# A minibinder against a GIY-YIG nuclease family protein

Target, a GIY-YIG nuclease family protein from Gammaproteobacteria: MAGLSGPSGGAGWQVYIIHCSDGSLYTGITTDVERRLAQHGAGRGARYFRGRDPERLVYLEDGHDRSSASRREAAIKQLQREDKWRLIESAANRLHGRGPDAGDA

Starting binder, 64 residues: SKQFVFMIRVRKDGKRIAIVVFIDNNGNYHIQYVAVDEKTGEVEEARYILKSKEEMLEQVRRLL

In silico complex, binder last:
């Protein structure tokens, strides 16, 4: 039950949403979204992609640990489609501010 | 804001490949590549970091 690791082990988790070829929205968590996207696209990722292709990364959140990313993933999965799109369009989406001025540094 | 390219292909050797390209905060181009031979289950993964768009495009071409 104690899923917490040492202080340095929890950082660096990302929460993401992928727009898929059938129009669906897939929510996941990872420590390396670019590698995970490539795994999904090549067929080495989630079973969700065994009949549809990932097309576009549409949402990204950084700065989570494993526990907070998992809770956030679950919360996003409960959203209706319209609310997922509101989230994707919101300021919480790191894809909107990936330039130097909007970076987390 | 096109910060990366996401491509999926079936290559001439029959492998399914996926390529993700993005630009990091230093202006470098990253290519994340995964290829899977569905007959054998063999997986090939690589990451490339290139300093220019021209180098990045050349590397993508070699992988397709």
């Amino acid at each position: 039950m104690a899923g917490l690791s040492g202080p340095s082990g929890g950082a660096g988790w990302q929460v993401y949403i992928i727009h898929c070829s059938d129009g669906s929205l897939y929510t996941g968590i990872t420590t390396d979204v670019e590698r995970r996207l490539a795994q999904h696209g090549a067929g080495r990722g989630a079973r969700y992609f065994r009949g549809r292709d990932p097309e576009r990364l549409v949402y990204l959140e950084d700065g989570h640990d494993r526990s907070s990313a998992s809770r956030r993933e679950a919360a996003i999965k409960q959203l209706q489609r319209e609310d997922k799109w509101r989230l994707i369009e919101s300021a919480a989406n790191r894809l909107h501010g990936r330039g130097p001025d909007a970076g987390d540094a | 804001s096109k910060q990366f390219v996401f491509m999926i292909r079936v290559r001439k050797d029959g492998k399914r490949i996926a390529i993700v390209v993005f630009i990091d905060n230093n202006g470098n181009y990253h290519i994340q590549y995964v290829a899977v031979d569905e007959k054998t289950g063999e997986v090939e993964e690589a990451r490339y970091i290139l300093k220019s768009k021209e180098e990045m495009l050349e590397q993508v071409r070699r992988l397709l």

The binder lays a four-stranded sheet across a target helix that includes E34, R35, L37, A38, G41 and A42. Around this helix, the site takes in the target's D32, R44 and the stretch from D53 to L57. All structures and effects described here are model predictions, and none has been checked by experiment. Each trial edits the template, meaning the best design so far.

## The helix face and its charged edge

Trial 1 is E45→A, on the binder's fourth strand, where the glutamate forms a salt bridge with target R35. Predicted affinity is much lower. The model finds no reliable placement for the binder, which suggests that this charge pair helps position the sheet.

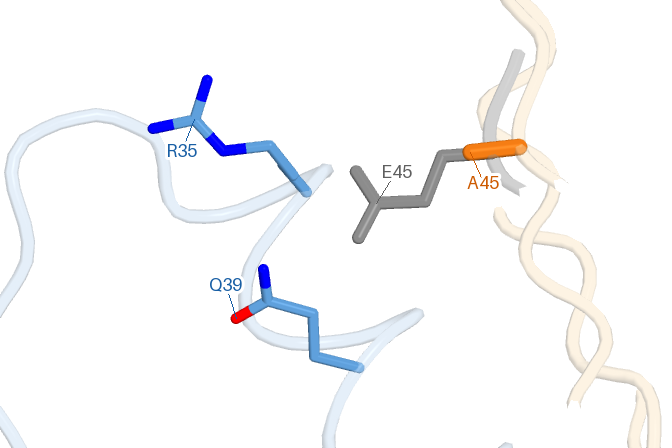
E45→A beside target R35 and Q39, with the old side chain in gray, the new one in orange and target residues in blue. These views use one predicted model apiece and draw its polar contacts as dashes; a bond that most other predictions lack is treated as absent in the text.

Trial 2 makes A18→L on the second strand, where alanine rests against target A38, G41 and A42. The edit is expected to hurt badly. No dependable complex emerges, probably because the sheet lies too close to these small residues to admit a leucine.

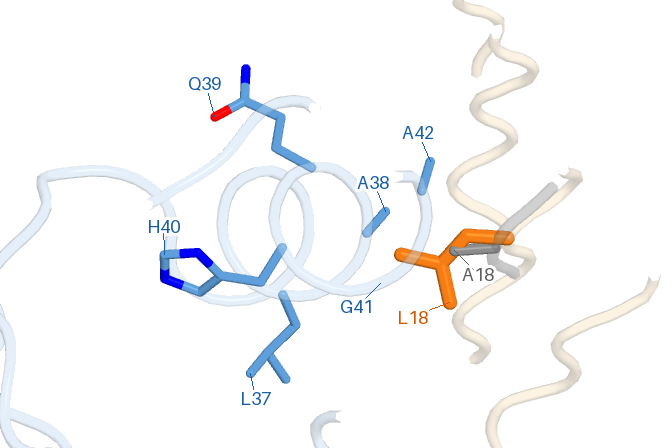
A18→L, laid onto the template's pose, near target A38, G41 and A42.

Trial 3, E45→I, puts a branched hydrocarbon in place of the partner of target R35. Predicted affinity drops sharply, and the binding mode is again uncertain. Since isoleucine fares as alanine does, the missing ingredient is likely the carboxylate rather than bulk.

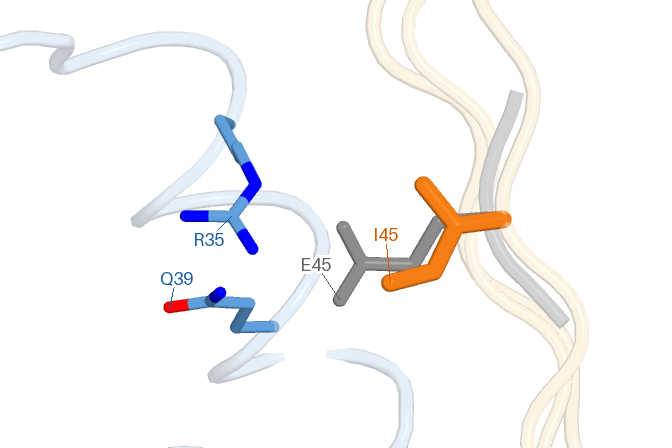
E45→I, laid onto the template's pose, with target R35 and Q39.

## The first strand and the N-terminus

Trial 4 is F6→I, at a first-strand position touching target L37, P54 and E55. Predicted affinity is higher, and the edit enters the template. Isoleucine keeps the same neighbors, while binder F4 gains contact with target V33. The smaller side chain may let the strand settle more closely.

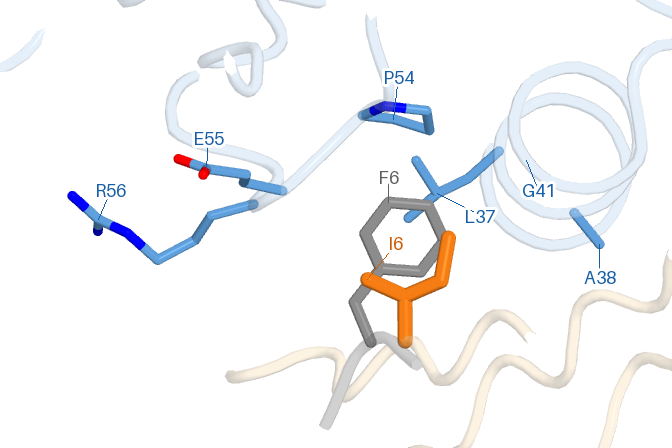
F6→I among target L37, P54 and E55.

Trial 5, S1→P, changes the binder's first residue, which lies against target H96. It is expected to hurt a great deal, and the model cannot place the binder with confidence. Proline restricts the backbone, but one terminal contact does little to explain so large an effect.

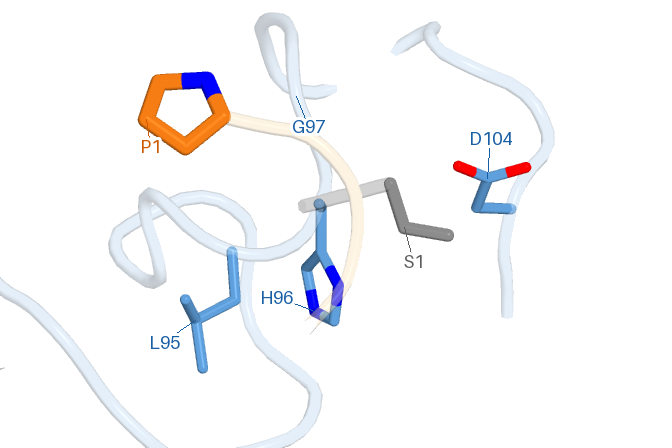
S1→P, laid onto the template's pose, near target L95 and H96.

## The center of the sheet and its flanks

Trial 6 tries A18→V at the alanine facing target A38, G41 and A42. Predicted affinity is far lower. Valine reaches the same residues, but binder V34 loses touch with target Q39. As with leucine, extra bulk seems to prop the sheet away from the helix.

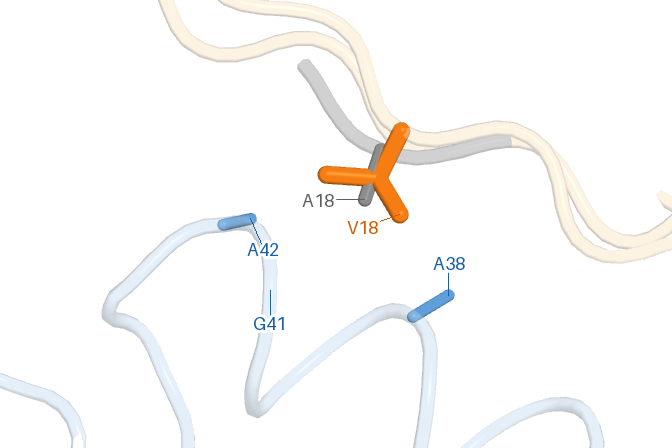
A18→V against target A38, G41 and A42.

Trial 7 is K2→R, where the lysine only grazes target L95. Predicted affinity is essentially unchanged, so the template keeps lysine. Arginine forms a salt bridge with target E34 and a backbone hydrogen bond with H96. The pose shifts: binder F4 trades target V33 and E34 for R56, binder M7 reaches L37 and G41, and binder I6 leaves L37. The gains and losses apparently cancel.

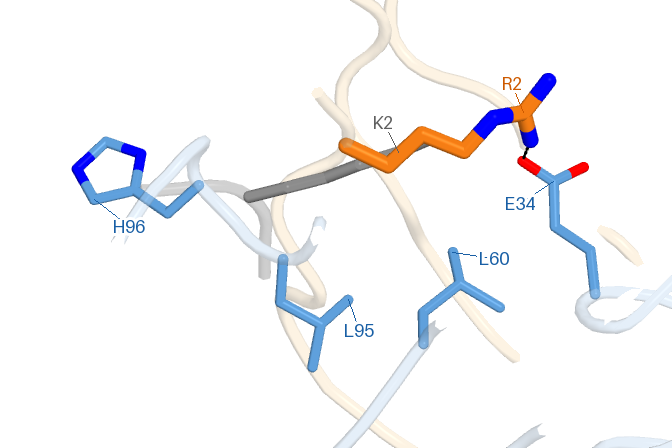
K2→R with target E34, L60, L95 and H96.

Trial 8 combines F4→I/I8→H/A18→Y/R47→Q. In the template, F4 touches target V33, E34, L57 and L95; I8 touches G41, D53 and P54; A18 faces the helix; and R47 pairs with D32. The set is expected to hurt severely. It yields no trustworthy pose. Tyrosine at the cramped position 18 is a plausible cause, though the edits cannot be separated.

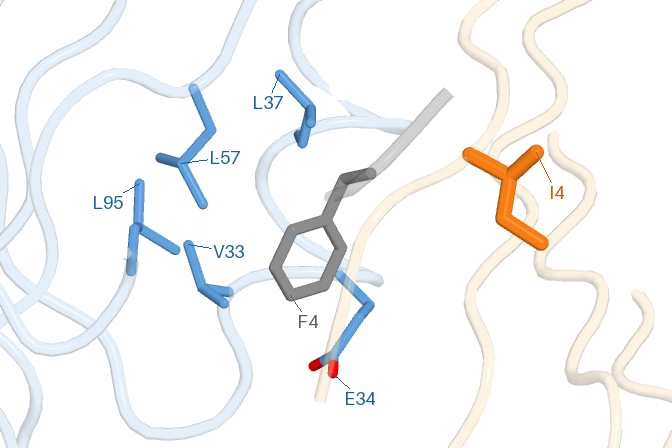
F4→I, laid onto the template's pose, among target V33, E34, L37, L57 and L95.

Trial 9 is K2→Y/A18→E/F22→Y/E45→R. K2 brushes target L95, A18 sits on the helix, F22 touches target E34, and E45 bonds to target R35 and Q39. Predicted affinity falls steeply, with no settled complex. Crowding at position 18 and a positive charge facing R35 could each contribute.

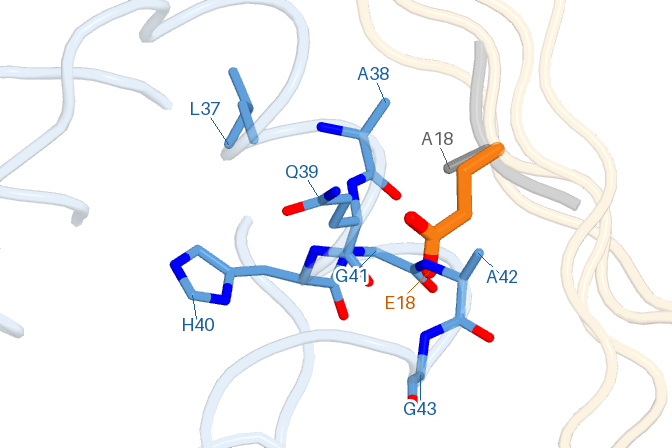
A18→E, laid onto the template's pose, near target A38, G41 and A42.

Trial 10, V20→H, replaces a second-strand valine that covers target L37 and A38. Predicted affinity is much lower. The binder's placement becomes uncertain, perhaps because a larger, polar ring fits poorly on this hydrophobic patch.

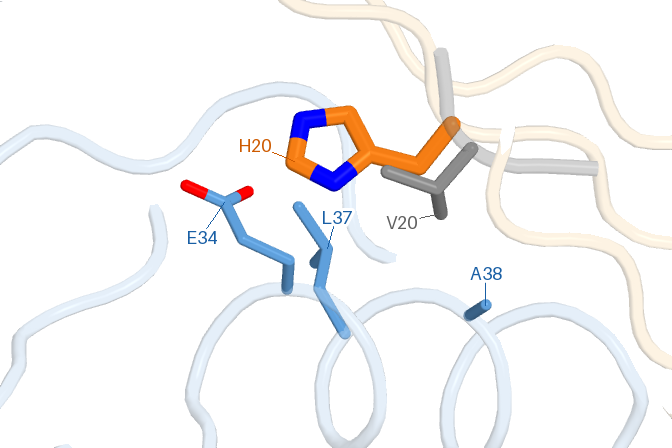
V20→H beside target E34, L37 and A38.

Trial 11 makes K2→R/F4→M/I8→R/A18→S. The old residues meet the target at L95 (K2), around V33 and L57 (F4), around P54 (I8) and around A38 (A18). Together the edits are expected to hurt considerably. R2 forms a backbone hydrogen bond with target L95, and M4 touches E34, L37 and L57. S18 hydrogen-bonds to the backbone of target A38, while R8 bonds to D53 and the P54 backbone. Binder R16, however, loses its bonds to target G41 and D53. The arginines may compete, but no single edit can be blamed.

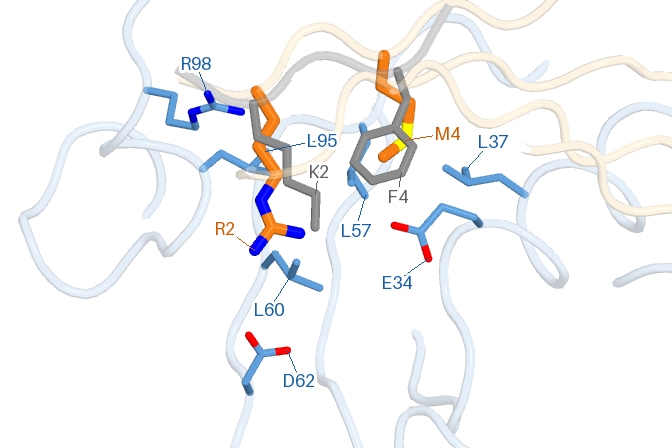
F4→M and K2→R near target E34, L37, L57 and L95.

## The two ends of the helix

Trial 12 is R16→L on the second strand. The arginine touches target A42, hydrogen-bonds to the G41 backbone and forms a salt bridge with D53. The edit is expected to help, and it joins the template. Leucine keeps only the A42 contact, and the pose shifts. Binder K2 now pairs with target E34, touches L60 and makes a backbone hydrogen bond with H96, while binder F4 leaves V33 and E34 and binder I6 leaves L37. The benefit may come from this reseating more than from leucine's own contact.

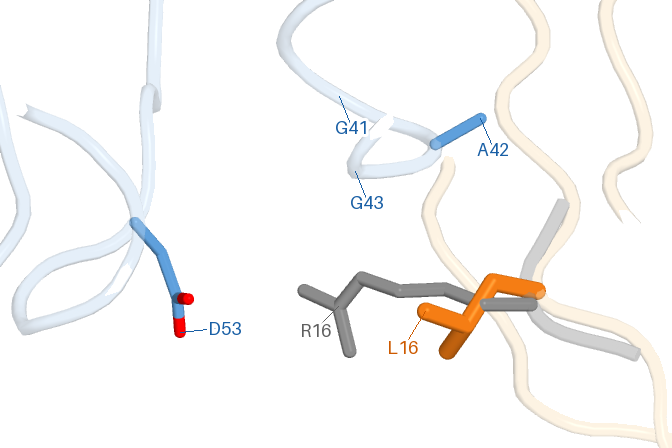
R16→L near target G41, A42 and D53.

Trial 13, R47→S, removes a fourth-strand arginine that now bridges target D32 and E34. Predicted affinity is far lower. Serine makes no lasting contact, binder K2 loses target L60 and H96, and binder F4 loses L57. The arginine appears to steady the pose well beyond its own neighborhood.

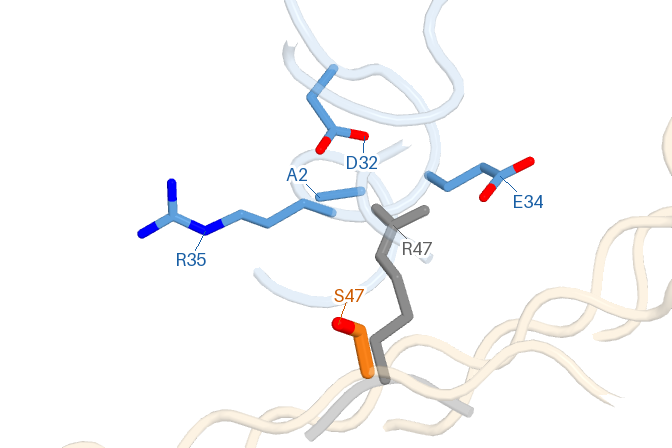
R47→S near target D32, E34 and R35.

Trial 14 combines S1→D/L16→S/F22→L/Q32→L. S1 skims target R94 and H96, and L16 touches A42. F22 covers target E34, L37 and L57, and Q32 lies along E34, R35 and A38. Predicted affinity drops greatly, and no convincing complex forms. Thinner hydrophobic coverage at 16 and 22 is one possible reason, untested on its own.

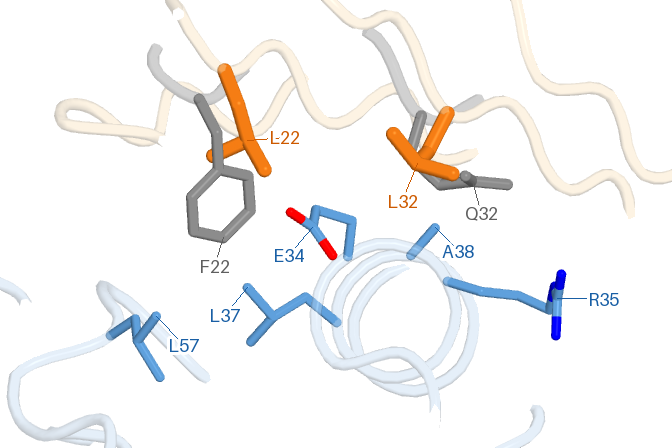
Q32→L and F22→L with target E34, R35, L37, A38 and L57.

Trial 15 is S1→G/Q3→Y/Q32→Y/V34→M. S1 lightly meets target R94 and H96, and Q3 touches H96. On the third strand, Q32 contacts target E34, R35 and A38, and V34 contacts A38, Q39 and A42. Predicted affinity is higher, and all four edits carry forward.

G1 stays marginal, Y3 extends to target R98 and G99, Y32 adds a hydrogen bond to R35, and M34 keeps valine's neighbors. Binder R9 gains target P54, and the backbone of binder G41 bonds to target R44, which binder V43 no longer touches. Fuller coverage of the helix may help, but the credit belongs to the set.

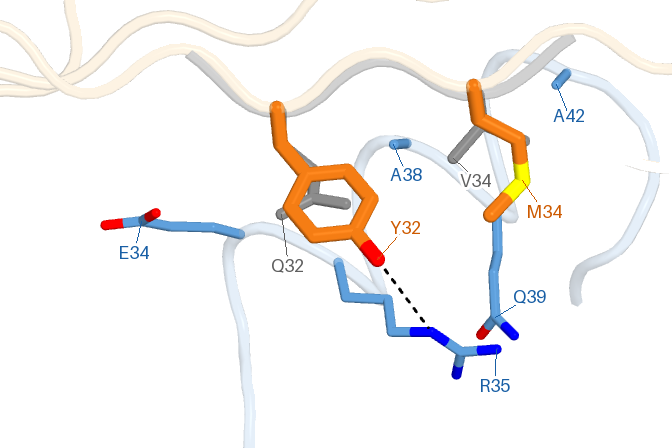
V34→M and Q32→Y over target E34, R35, A38, Q39 and A42.

## Contacts with the target's loops

Trial 16 makes R9→L on the first strand. In this template the arginine hydrogen-bonds to the backbone of target G41, pairs with D53 and touches P54, much as binder R16 once held G41 and D53. The edit is expected to hurt markedly. Leucine still touches G41 and D53 but can make neither polar bond, which likely explains the loss.

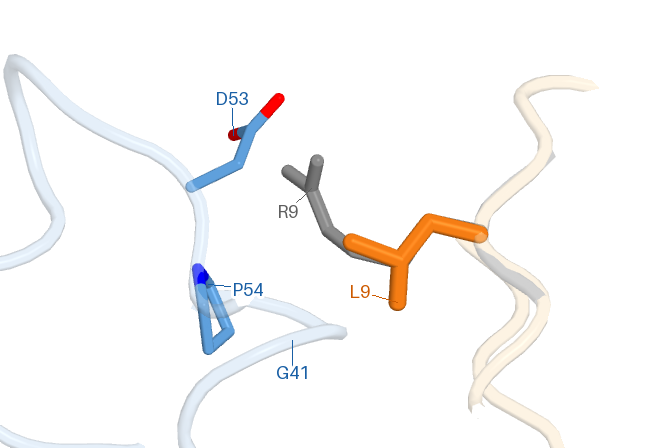
R9→L with target G41, D53 and P54.

Trial 17, R47→K, keeps the positive charge on the residue that bridges target D32 and E34. Predicted affinity is lower. Lysine holds no stable contact, and binder K2 and Y3 both lose target H96. Charge probably accounts for its smaller penalty than serine's, but arginine's broad, forked tip seems necessary to span both acids.

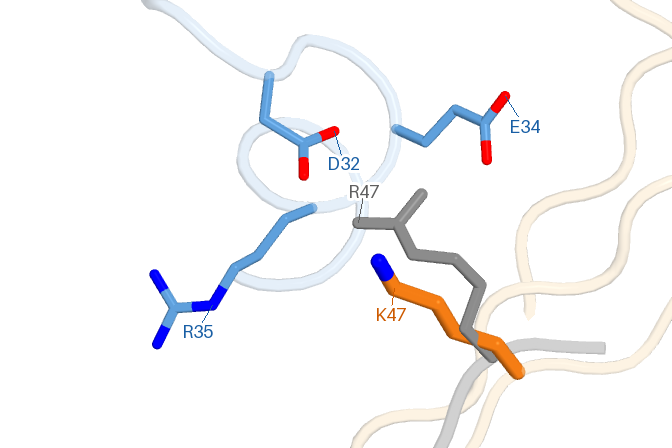
R47→K beside target D32, E34 and R35.

Trial 18 is Y3→I, where the tyrosine lies against target H96, R98 and G99. Predicted affinity stays about level, and the template retains tyrosine. Isoleucine only brushes H96, so the wider loop contact apparently adds little and is unlikely to explain the gain in trial 15.

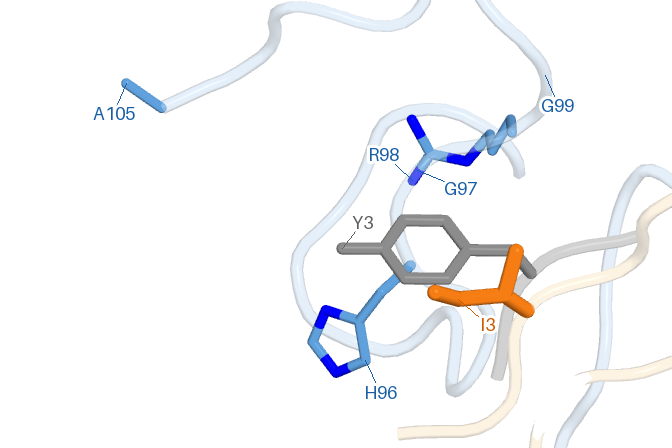
Y3→I near target H96, R98 and G99.

Trial 19, R9→A, shortens the side chain that engages target G41, D53 and P54. Predicted affinity is much lower. Alanine touches only G41, binder K2 and Y3 lose target H96, and binder M7 loses G41. Together with the leucine result, this points to arginine's polar bonds as an anchor.

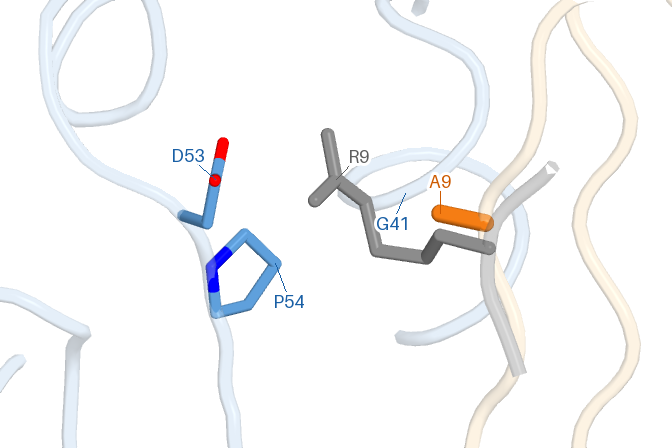
R9→A with target G41, D53 and P54.

## The resulting interface

The best design is the one from trial 15, carrying S1→G/Q3→Y/F6→I/R16→L/Q32→Y/V34→M. Its predicted affinity is far higher than the starting binder's, and its interface is modelled with confidence.

Final binder: GKYFVIMIRVRKDGKLIAIVVFIDNNGNYHIYYMAVDEKTGEVEEARYILKSKEEMLEQVRRLL

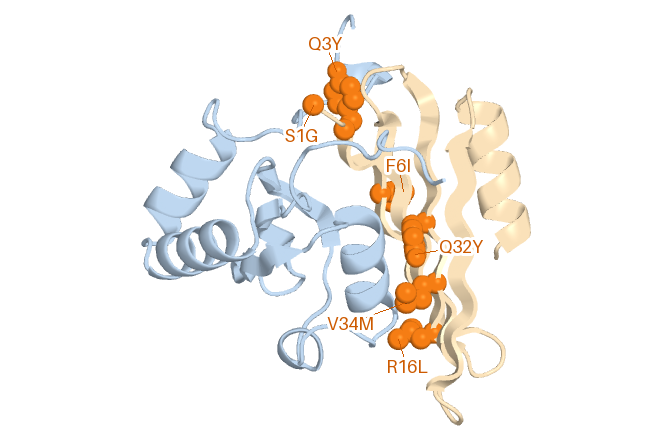
The whole final complex, with the target in pale blue, the binder in pale orange and side chains that differ from the start as orange spheres.

The predictions favor a close-fitting, mostly hydrophobic sheet over the target helix. Binder position 18 is best left as alanine against target A38, G41 and A42, with a compact valine at 20 over L37 and A38. Binder F4, M7 and F22 cover target L37 and its surroundings, although their individual contributions are not isolated. Leucine is preferred to arginine at 16, and isoleucine to phenylalanine at 6, even though I6 ends up outside the main contacts. Y32 and M34 suit the helix as part of a combined edit.

Around that center, the predictions favor specific charged anchors on the binder: arginine at 9 for target D53 and the G41 backbone, glutamate at 45 for R35, and arginine at 47 for D32 and E34. Binder positions 2 and 3 tolerate arginine and isoleucine, respectively. The changes to avoid are added bulk at 18, histidine at 20, proline at 1 and the loss of any of these anchors, even by as mild a swap as lysine at 47.